# Nanobody mutations against a GP-PDE domain-containing protein from Synechococcales

Target sequence: MPYISPDSNTDRVFNNADSFAMVFDATWRKLTEKNTYETQNEKIISALDAMSDHPFMISSPETARQVATFRIRLLELD

Starting nanobody, numbered sequentially like the target: QVQLVESGGGLVQAEGSLRLSCLVSGDISSAVSMGWYRQAPGKQREFVARIGSNGDTKYADSVRGRFTISKDNSKKTLYLQMGSLQPEDTAVYYCRLLTLKFYWGQGTQVTVSS

Folding the sequences together gives this model.
């Protein structure tokens, strides 16, 4: 109740870093498949912008950016 | 230094309309998107609408069909046209600019009376 309550699919939209990370990974993969012309910083911001409605992005945007950076390092290792 | 100033809020009766404006000062050459958010008393701030630099838009389900986001790049101004307003739309409305950083305005109060 305190963060969000879309009925049966709450674990993807909870206001916490793990919920954010799960959605971020999926978003990042989709952007990587669709477009290779952005710098990494532009791609990060595009991914965060795509998650503009995520509660963690709304409440803690600078922390969300830090989490995103960490996820990218784990996913790509380059 | 970027600054965002919202205006156009006020008191309006249910089913009424308002147009919010957000004037951006400073360098917006790296802007990715702009958006509107709102926070009602006792609730967390929530997404309302965003518009990307390429003009693509997204709306919260609760406002889709009633609100329209738009921008005028020459005036560095973001707009939110709000129609069919309901008491549940009562909130402080915030403008957001997304570049490599996040910028927020100080908000404008919208009050919808029944």

All structures were modelled, and whether a mutation strengthened, weakened or maintained binding was decided by computation, not measurement.

## 1. R96A

In the starting design, R96 in the nanobody's CDR3 formed a salt bridge with target D49 and a hydrogen bond with target S52. Replacing it with alanine reduced predicted binding.

A96 made no lasting contact with the target. Nanobody L100 gained contact with target N41, while nanobody F47 lost target S52. A methyl group probably lacked the reach and polarity to replace arginine, and R96 was retained.

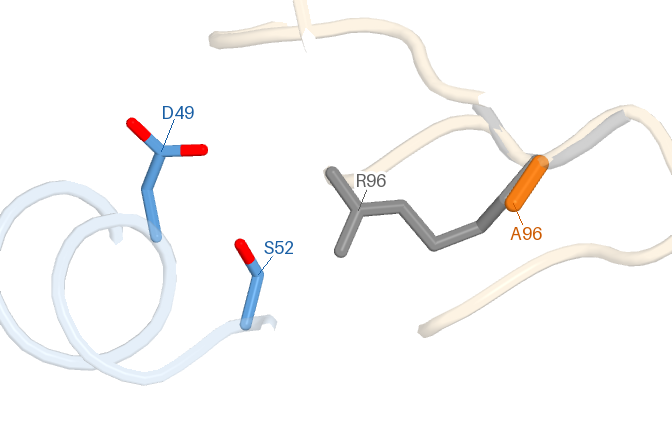
R96A beside target D49 and S52, with the old side chain in gray, the new one in orange and target residues in blue. Dashes in these pictures mark polar contacts in a single prediction; the description keeps to bonds found in a majority of the models.

## 2. K101S

K101, also in CDR3, only grazed target R65. With serine in its place, predicted binding was improved, and this variant became the best design so far.

S101 lay in light contact with target E62 and R65. Nanobody R96 exchanged its bonds to target D49 and S52 for a hydrogen bond to the backbone of target M57. Removing a positive charge near R65 may have relieved repulsion, although the rearrangement could also have contributed.

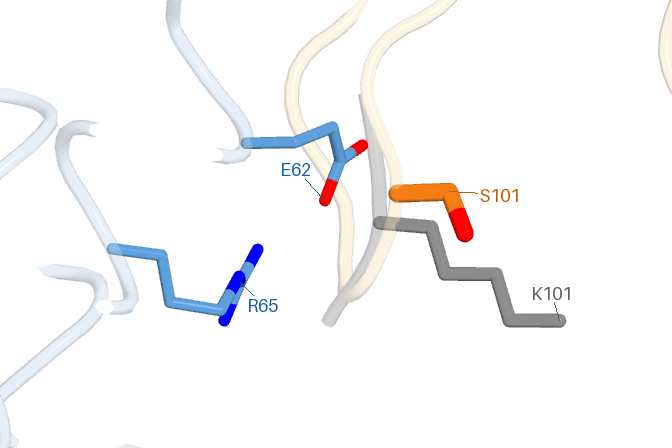
K101S with target E62 and R65.

## 3. G52A

Nanobody G52, in CDR2, had no consistent contact with the target. Mutation to alanine left predicted binding essentially unchanged.

The added methyl group brushed target D49, apparently fitting without offering the carboxylate anything useful. Glycine was kept.

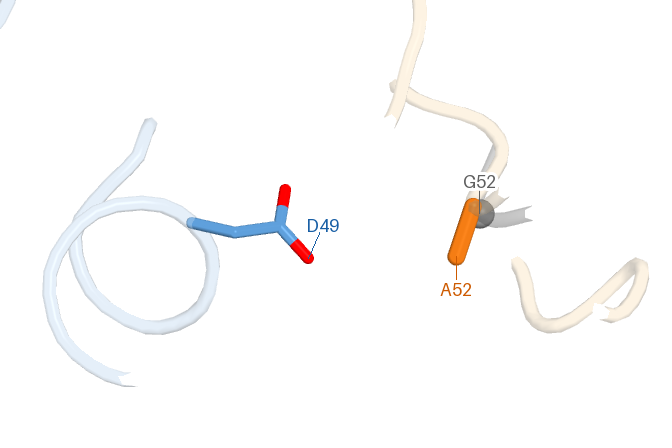
G52A near target D49.

## 4. F102I

The ring of CDR3 residue F102 rested against target M57, P61, E62 and R65. Predicted affinity was much lower with isoleucine there.

The variant could not be placed reliably on the target, so its contacts were unknown. Isoleucine is hydrophobic too, but its smaller, branched side chain probably could not cover the same surface as a flat ring. F102 stayed.

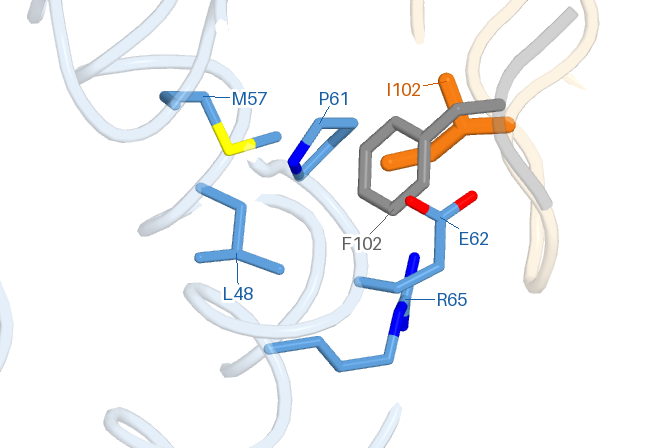
F102I among target L48, M57, P61, E62 and R65.

## 5. L98I

L98 in CDR3 lay against I45 and D49 on a target helix. Exchanging it for its isomer, isoleucine, improved predicted binding, and the mutation was carried forward alongside K101S.

I98 remained against D49 but no longer pressed on I45, so the contacts did not explain the gain. One possibility is that branching nearer the backbone steadied CDR3 while preserving a compact, nonpolar side chain.

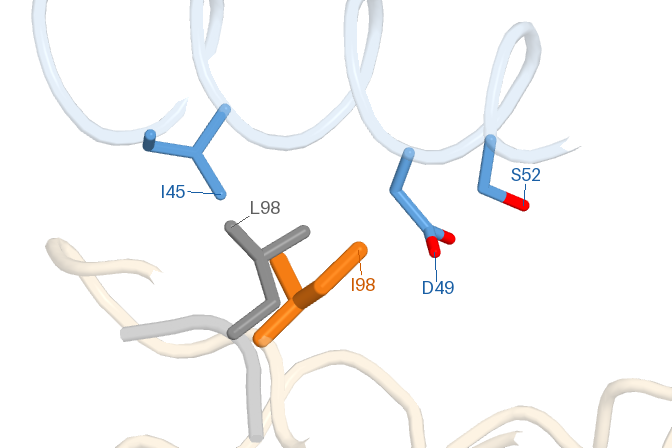
L98I with target I45, D49 and S52.

## 6. F102Y

This mutation added a hydroxyl to nanobody F102, the ring lying across target M57, P61, E62 and R65. Predicted binding was greatly reduced, and the variant was set aside.

Modelling gave no dependable arrangement of the complex. The hydroxyl may have crowded the site or been buried without a partner. Together with the isoleucine result, this suggested that neither hydrophobicity nor aromaticity alone was enough.

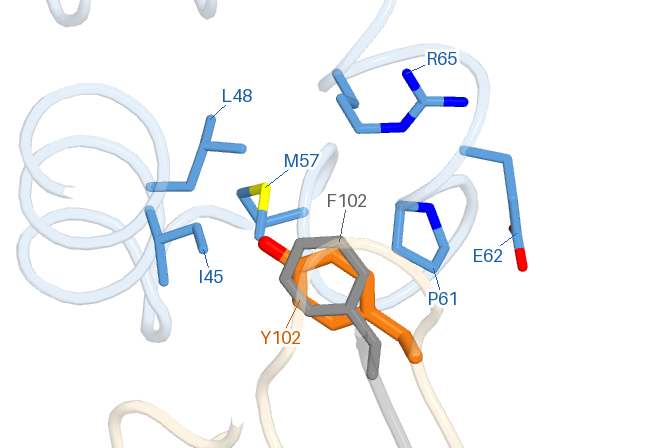
F102Y among target I45, L48, M57, P61, E62 and R65.

## 7. S33H

S33 in CDR1 was hydrogen-bonded to target D49. Histidine at this position gave lower predicted affinity than the best design so far.

H33 preserved a hydrogen bond to D49 and leaned against that residue and target I45. Nanobody R96, L100 and F102 gained contacts with target P61, I44 and L48, respectively. However, nanobody V32 lost target I45 and D49, and nanobody W104 lost target I58. The larger ring seemed to win its place at the expense of existing packing, and serine was retained.

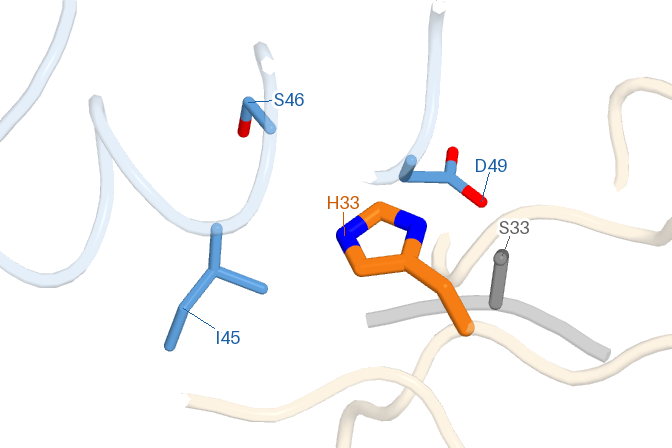
S33H with target I45, S46 and D49.

## 8. I98Q

Nanobody I98, which sat against target D49, was changed to glutamine. Predicted binding was sharply reduced, so I98 remained.

Q98 merely skimmed target I45, L48, D49 and S52. Its flexible, polar side chain was probably a poor substitute for compact hydrocarbon, and it formed no hydrogen bond with the target to compensate.

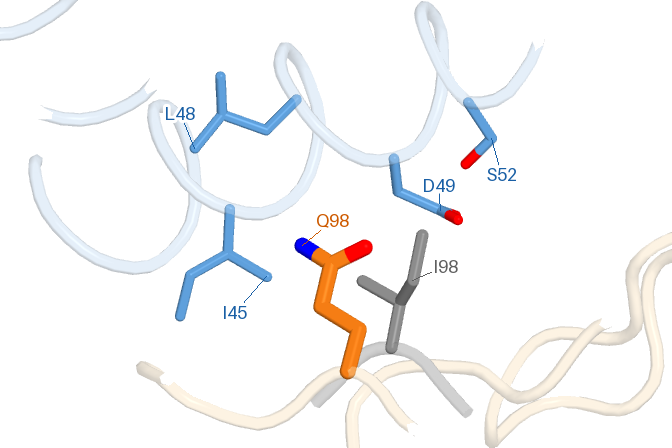
I98Q with target I45, L48, D49 and S52.

## 9. T99W

T99 in CDR3 made only glancing contact with target I45. Substituting tryptophan led to much lower predicted affinity.

No convincing bound structure emerged. The large indole may have collided with the target helix or disturbed CDR3, a reminder that light contact need not mean spare room. Threonine was kept.

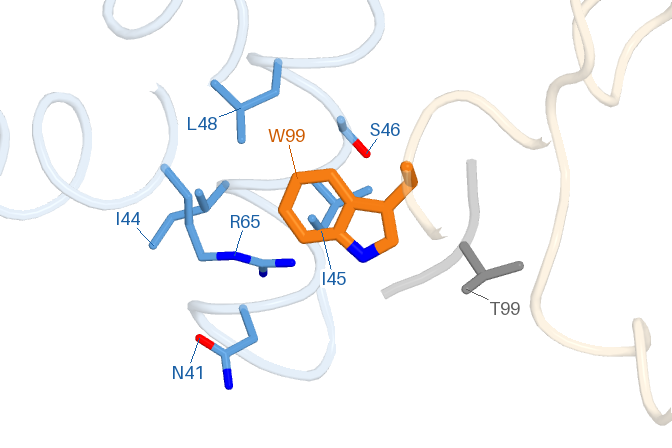
T99W laid onto the earlier design's pose, near target N41, I44, I45, L48 and R65.

## 10. I98R

Arginine replaced nanobody I98, putting a positive charge at a position that touched the acidic target D49. Predicted binding was greatly reduced, and the mutation was dropped.

The variant's position on the target was uncertain. Nanobody R50 already paired with D49, and another long, charged side chain may have been hard to accommodate. As with glutamine, the result suggested a need for compact, nonpolar bulk.

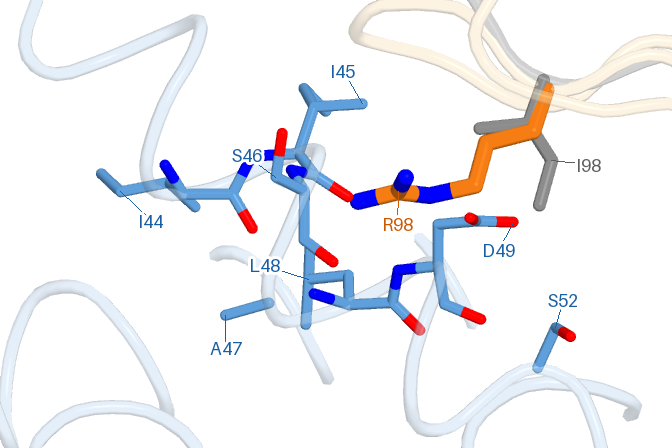
I98R superimposed on the earlier design's pose, with target I45, L48, D49 and S52.

## 11. S33A

Alanine removed the hydroxyl through which nanobody S33 bonded to target D49. Predicted affinity was far lower, and serine again stayed.

A33 retained only a faint contact with D49. Nanobody L100 gained contact with target R65, while nanobody W104 lost target I58. The missing hydrogen bond was the likeliest cause, consistent with the milder loss for histidine, which had preserved it.

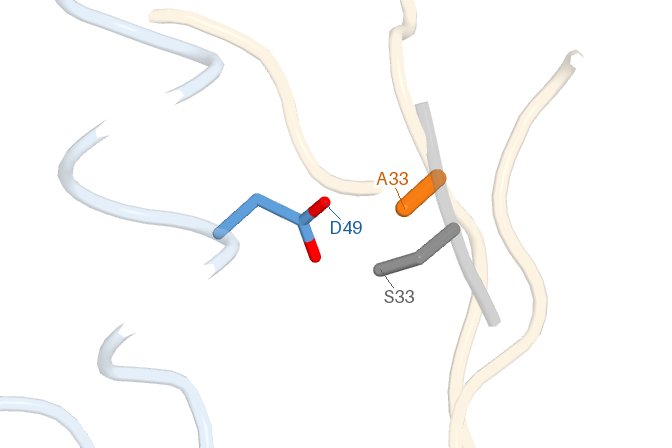
S33A beside target D49.

## 12. V32Y

V32 in CDR1 nestled against target I45 and D49. When it was enlarged to tyrosine, predicted binding was about the same.

Y32 kept those contacts and also reached target S46. The position evidently had room for a ring, but the extra contact brought no clear benefit. The best design so far kept valine.

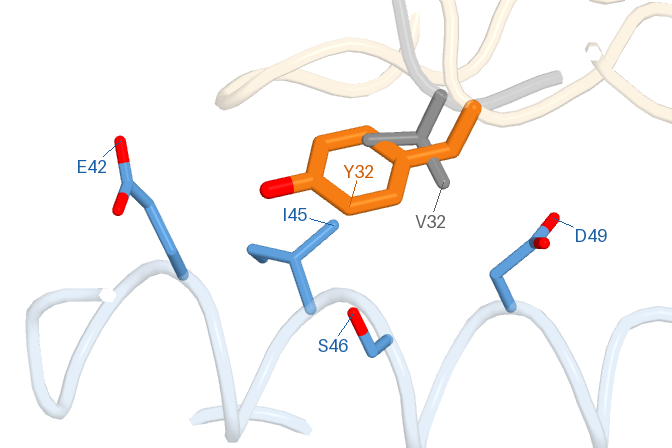
V32Y with target E42, I45, S46 and D49.

## 13. R50L

R50 in CDR2 formed a salt bridge with target D49. Changing it to leucine severely reduced predicted binding.

The complex could not be modelled with confidence. Leucine cannot pair with a carboxylate, and the loss may have been especially costly because nanobody R96 no longer bridged to D49. R50 was retained.

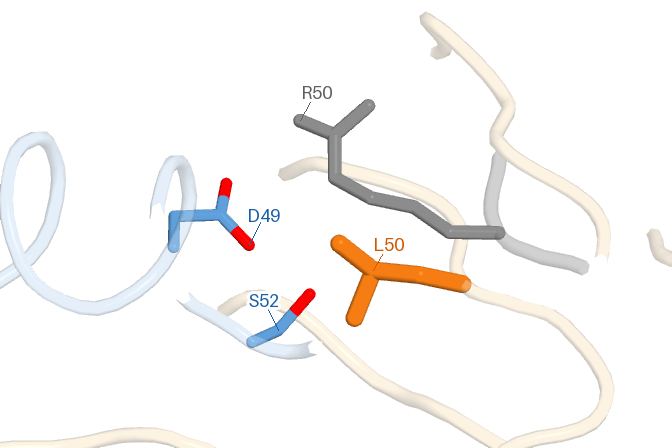
R50L near target D49 and S52.

## 14. R96Q

In the best design so far, nanobody R96 donated a hydrogen bond to the backbone of target M57. The glutamine variant had much lower predicted affinity and was not kept.

Q96 held no stable contact, and the nanobody shifted on the target. Nanobody S33 and R50 settled against target D49, and R50 gained a hydrogen bond to target S52. Meanwhile, nanobody V32 lost target I45 and D49, and nanobody F102 lost target E62. Since alanine had also fallen short, arginine's length and charged tip probably mattered more than polarity alone.

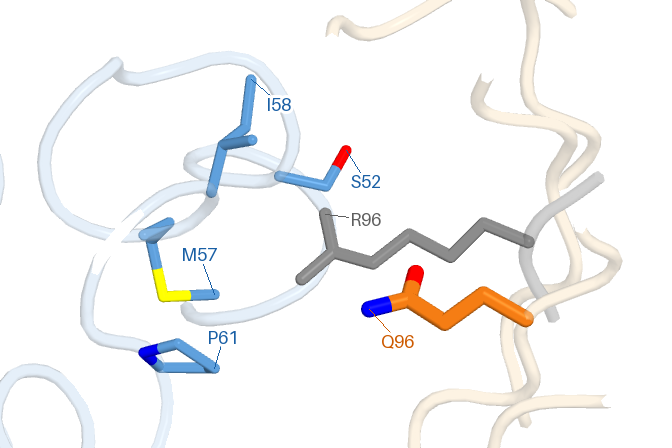
R96Q with target S52, M57, I58 and P61.

## 15. S33K

Nanobody S33, a hydrogen-bond partner of target D49, was mutated to lysine. Predicted binding was strongly reduced.

No trustworthy binding geometry was found. Although lysine complements aspartate in charge, it was probably too long to bond where serine did. The alternatives tried here pointed to a small, well-placed donor, and S33 remained.

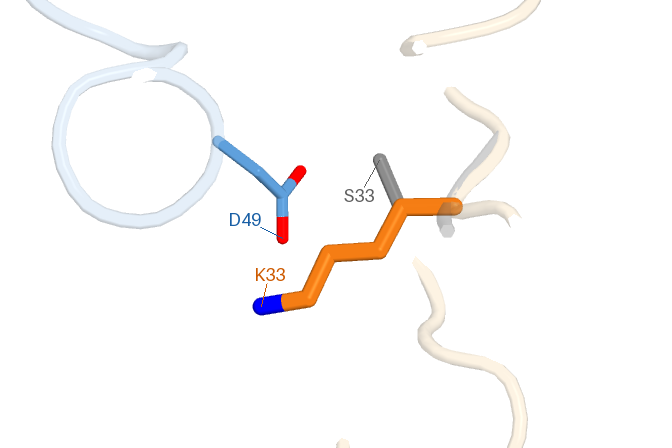
S33K laid onto the earlier design's pose, beside target D49.

## 16. F102G

Glycine removed the entire side chain of nanobody F102, which had covered target M57, P61, E62 and R65. The result was far lower predicted affinity, and the variant was discarded.

Its placement on the target was unresolved. Losing the ring presumably left that surface uncovered, and glycine may also have loosened CDR3.

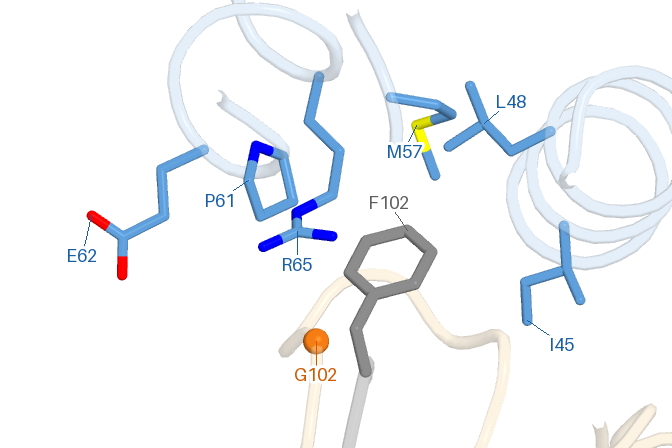
F102G with target I45, L48, M57, P61, E62 and R65.

## 17. L100N

L100 in CDR3 was hydrogen-bonded through its backbone to target R65. Asparagine improved predicted binding, and this variant became the best design so far.

N100 preserved the backbone bond and added a hydrogen bond to target N41. The gain probably came from an amide of roughly leucine's size engaging a polar neighbor that hydrocarbon could not satisfy.

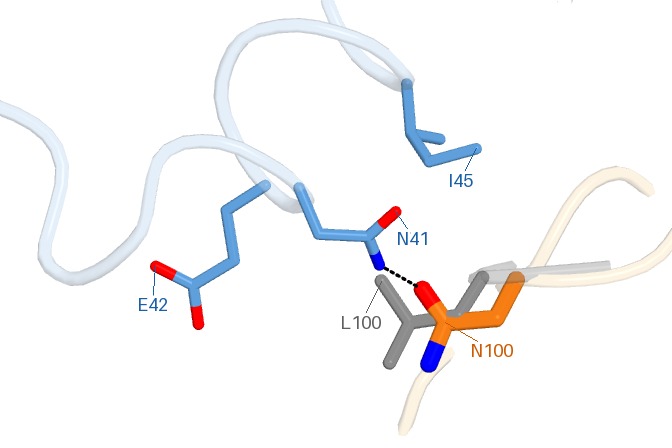
L100N with target N41, E42 and I45.

## 18. F102L

Leucine was placed at nanobody position 102, where phenylalanine still contacted target M57, P61, E62 and R65. Predicted binding was markedly reduced, and F102 was kept.

The model of this complex was unreliable. With isoleucine, tyrosine and glycine also heavily penalized, the site appeared to need the particular size and shape of an unsubstituted phenyl ring.

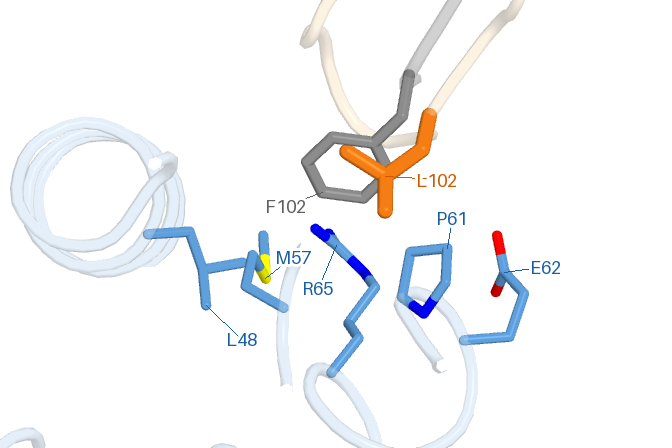
F102L among target L48, M57, P61, E62 and R65.

## What the target wants from a binder

The best design overall combined L98I, L100N and K101S. Its predicted binding was greatly improved over the starting design, and its interface was modelled with confidence.

Final sequence: QVQLVESGGGLVQAEGSLRLSCLVSGDISSAVSMGWYRQAPGKQREFVARIGSNGDTKYADSVRGRFTISKDNSKKTLYLQMGSLQPEDTAVYYCRLITNSFYWGQGTQVTVSS

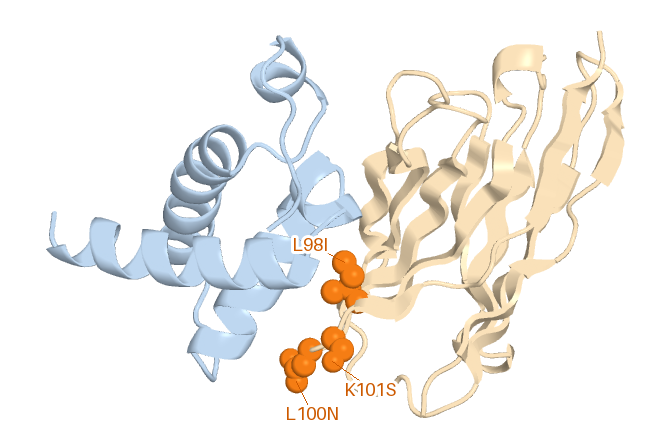
The whole final complex, with the target in pale blue, the nanobody in pale orange and the side chains that differ from the start as orange spheres.

Around target D49, the predictions favored a small hydrogen-bond donor at nanobody position 33, arginine at 50 for a salt bridge, and a compact hydrophobic residue at 98, preferably isoleucine. Around target M57, P61, E62 and R65, they favored phenylalanine at nanobody position 102, with arginine at 96 reaching the M57 backbone. Asparagine at nanobody position 100 suited target N41 while keeping its backbone bond to target R65, and serine was preferred to lysine at 101.

Nanobody Y37, R45 and W104 lay against target I58, with Y37 also bonding to the backbone of target S52. Nanobody F47 and K58 met target D53, the lysine through a salt bridge. These positions were never mutated, so their importance was untested.

The nanobody tolerated tyrosine at 32 and alanine at 52 without predicted gain. The predictions argued against removing R50, R96 or the S33 hydroxyl, against larger residues at 33, long polar ones at 98 and tryptophan at 99, and against every tested replacement for F102.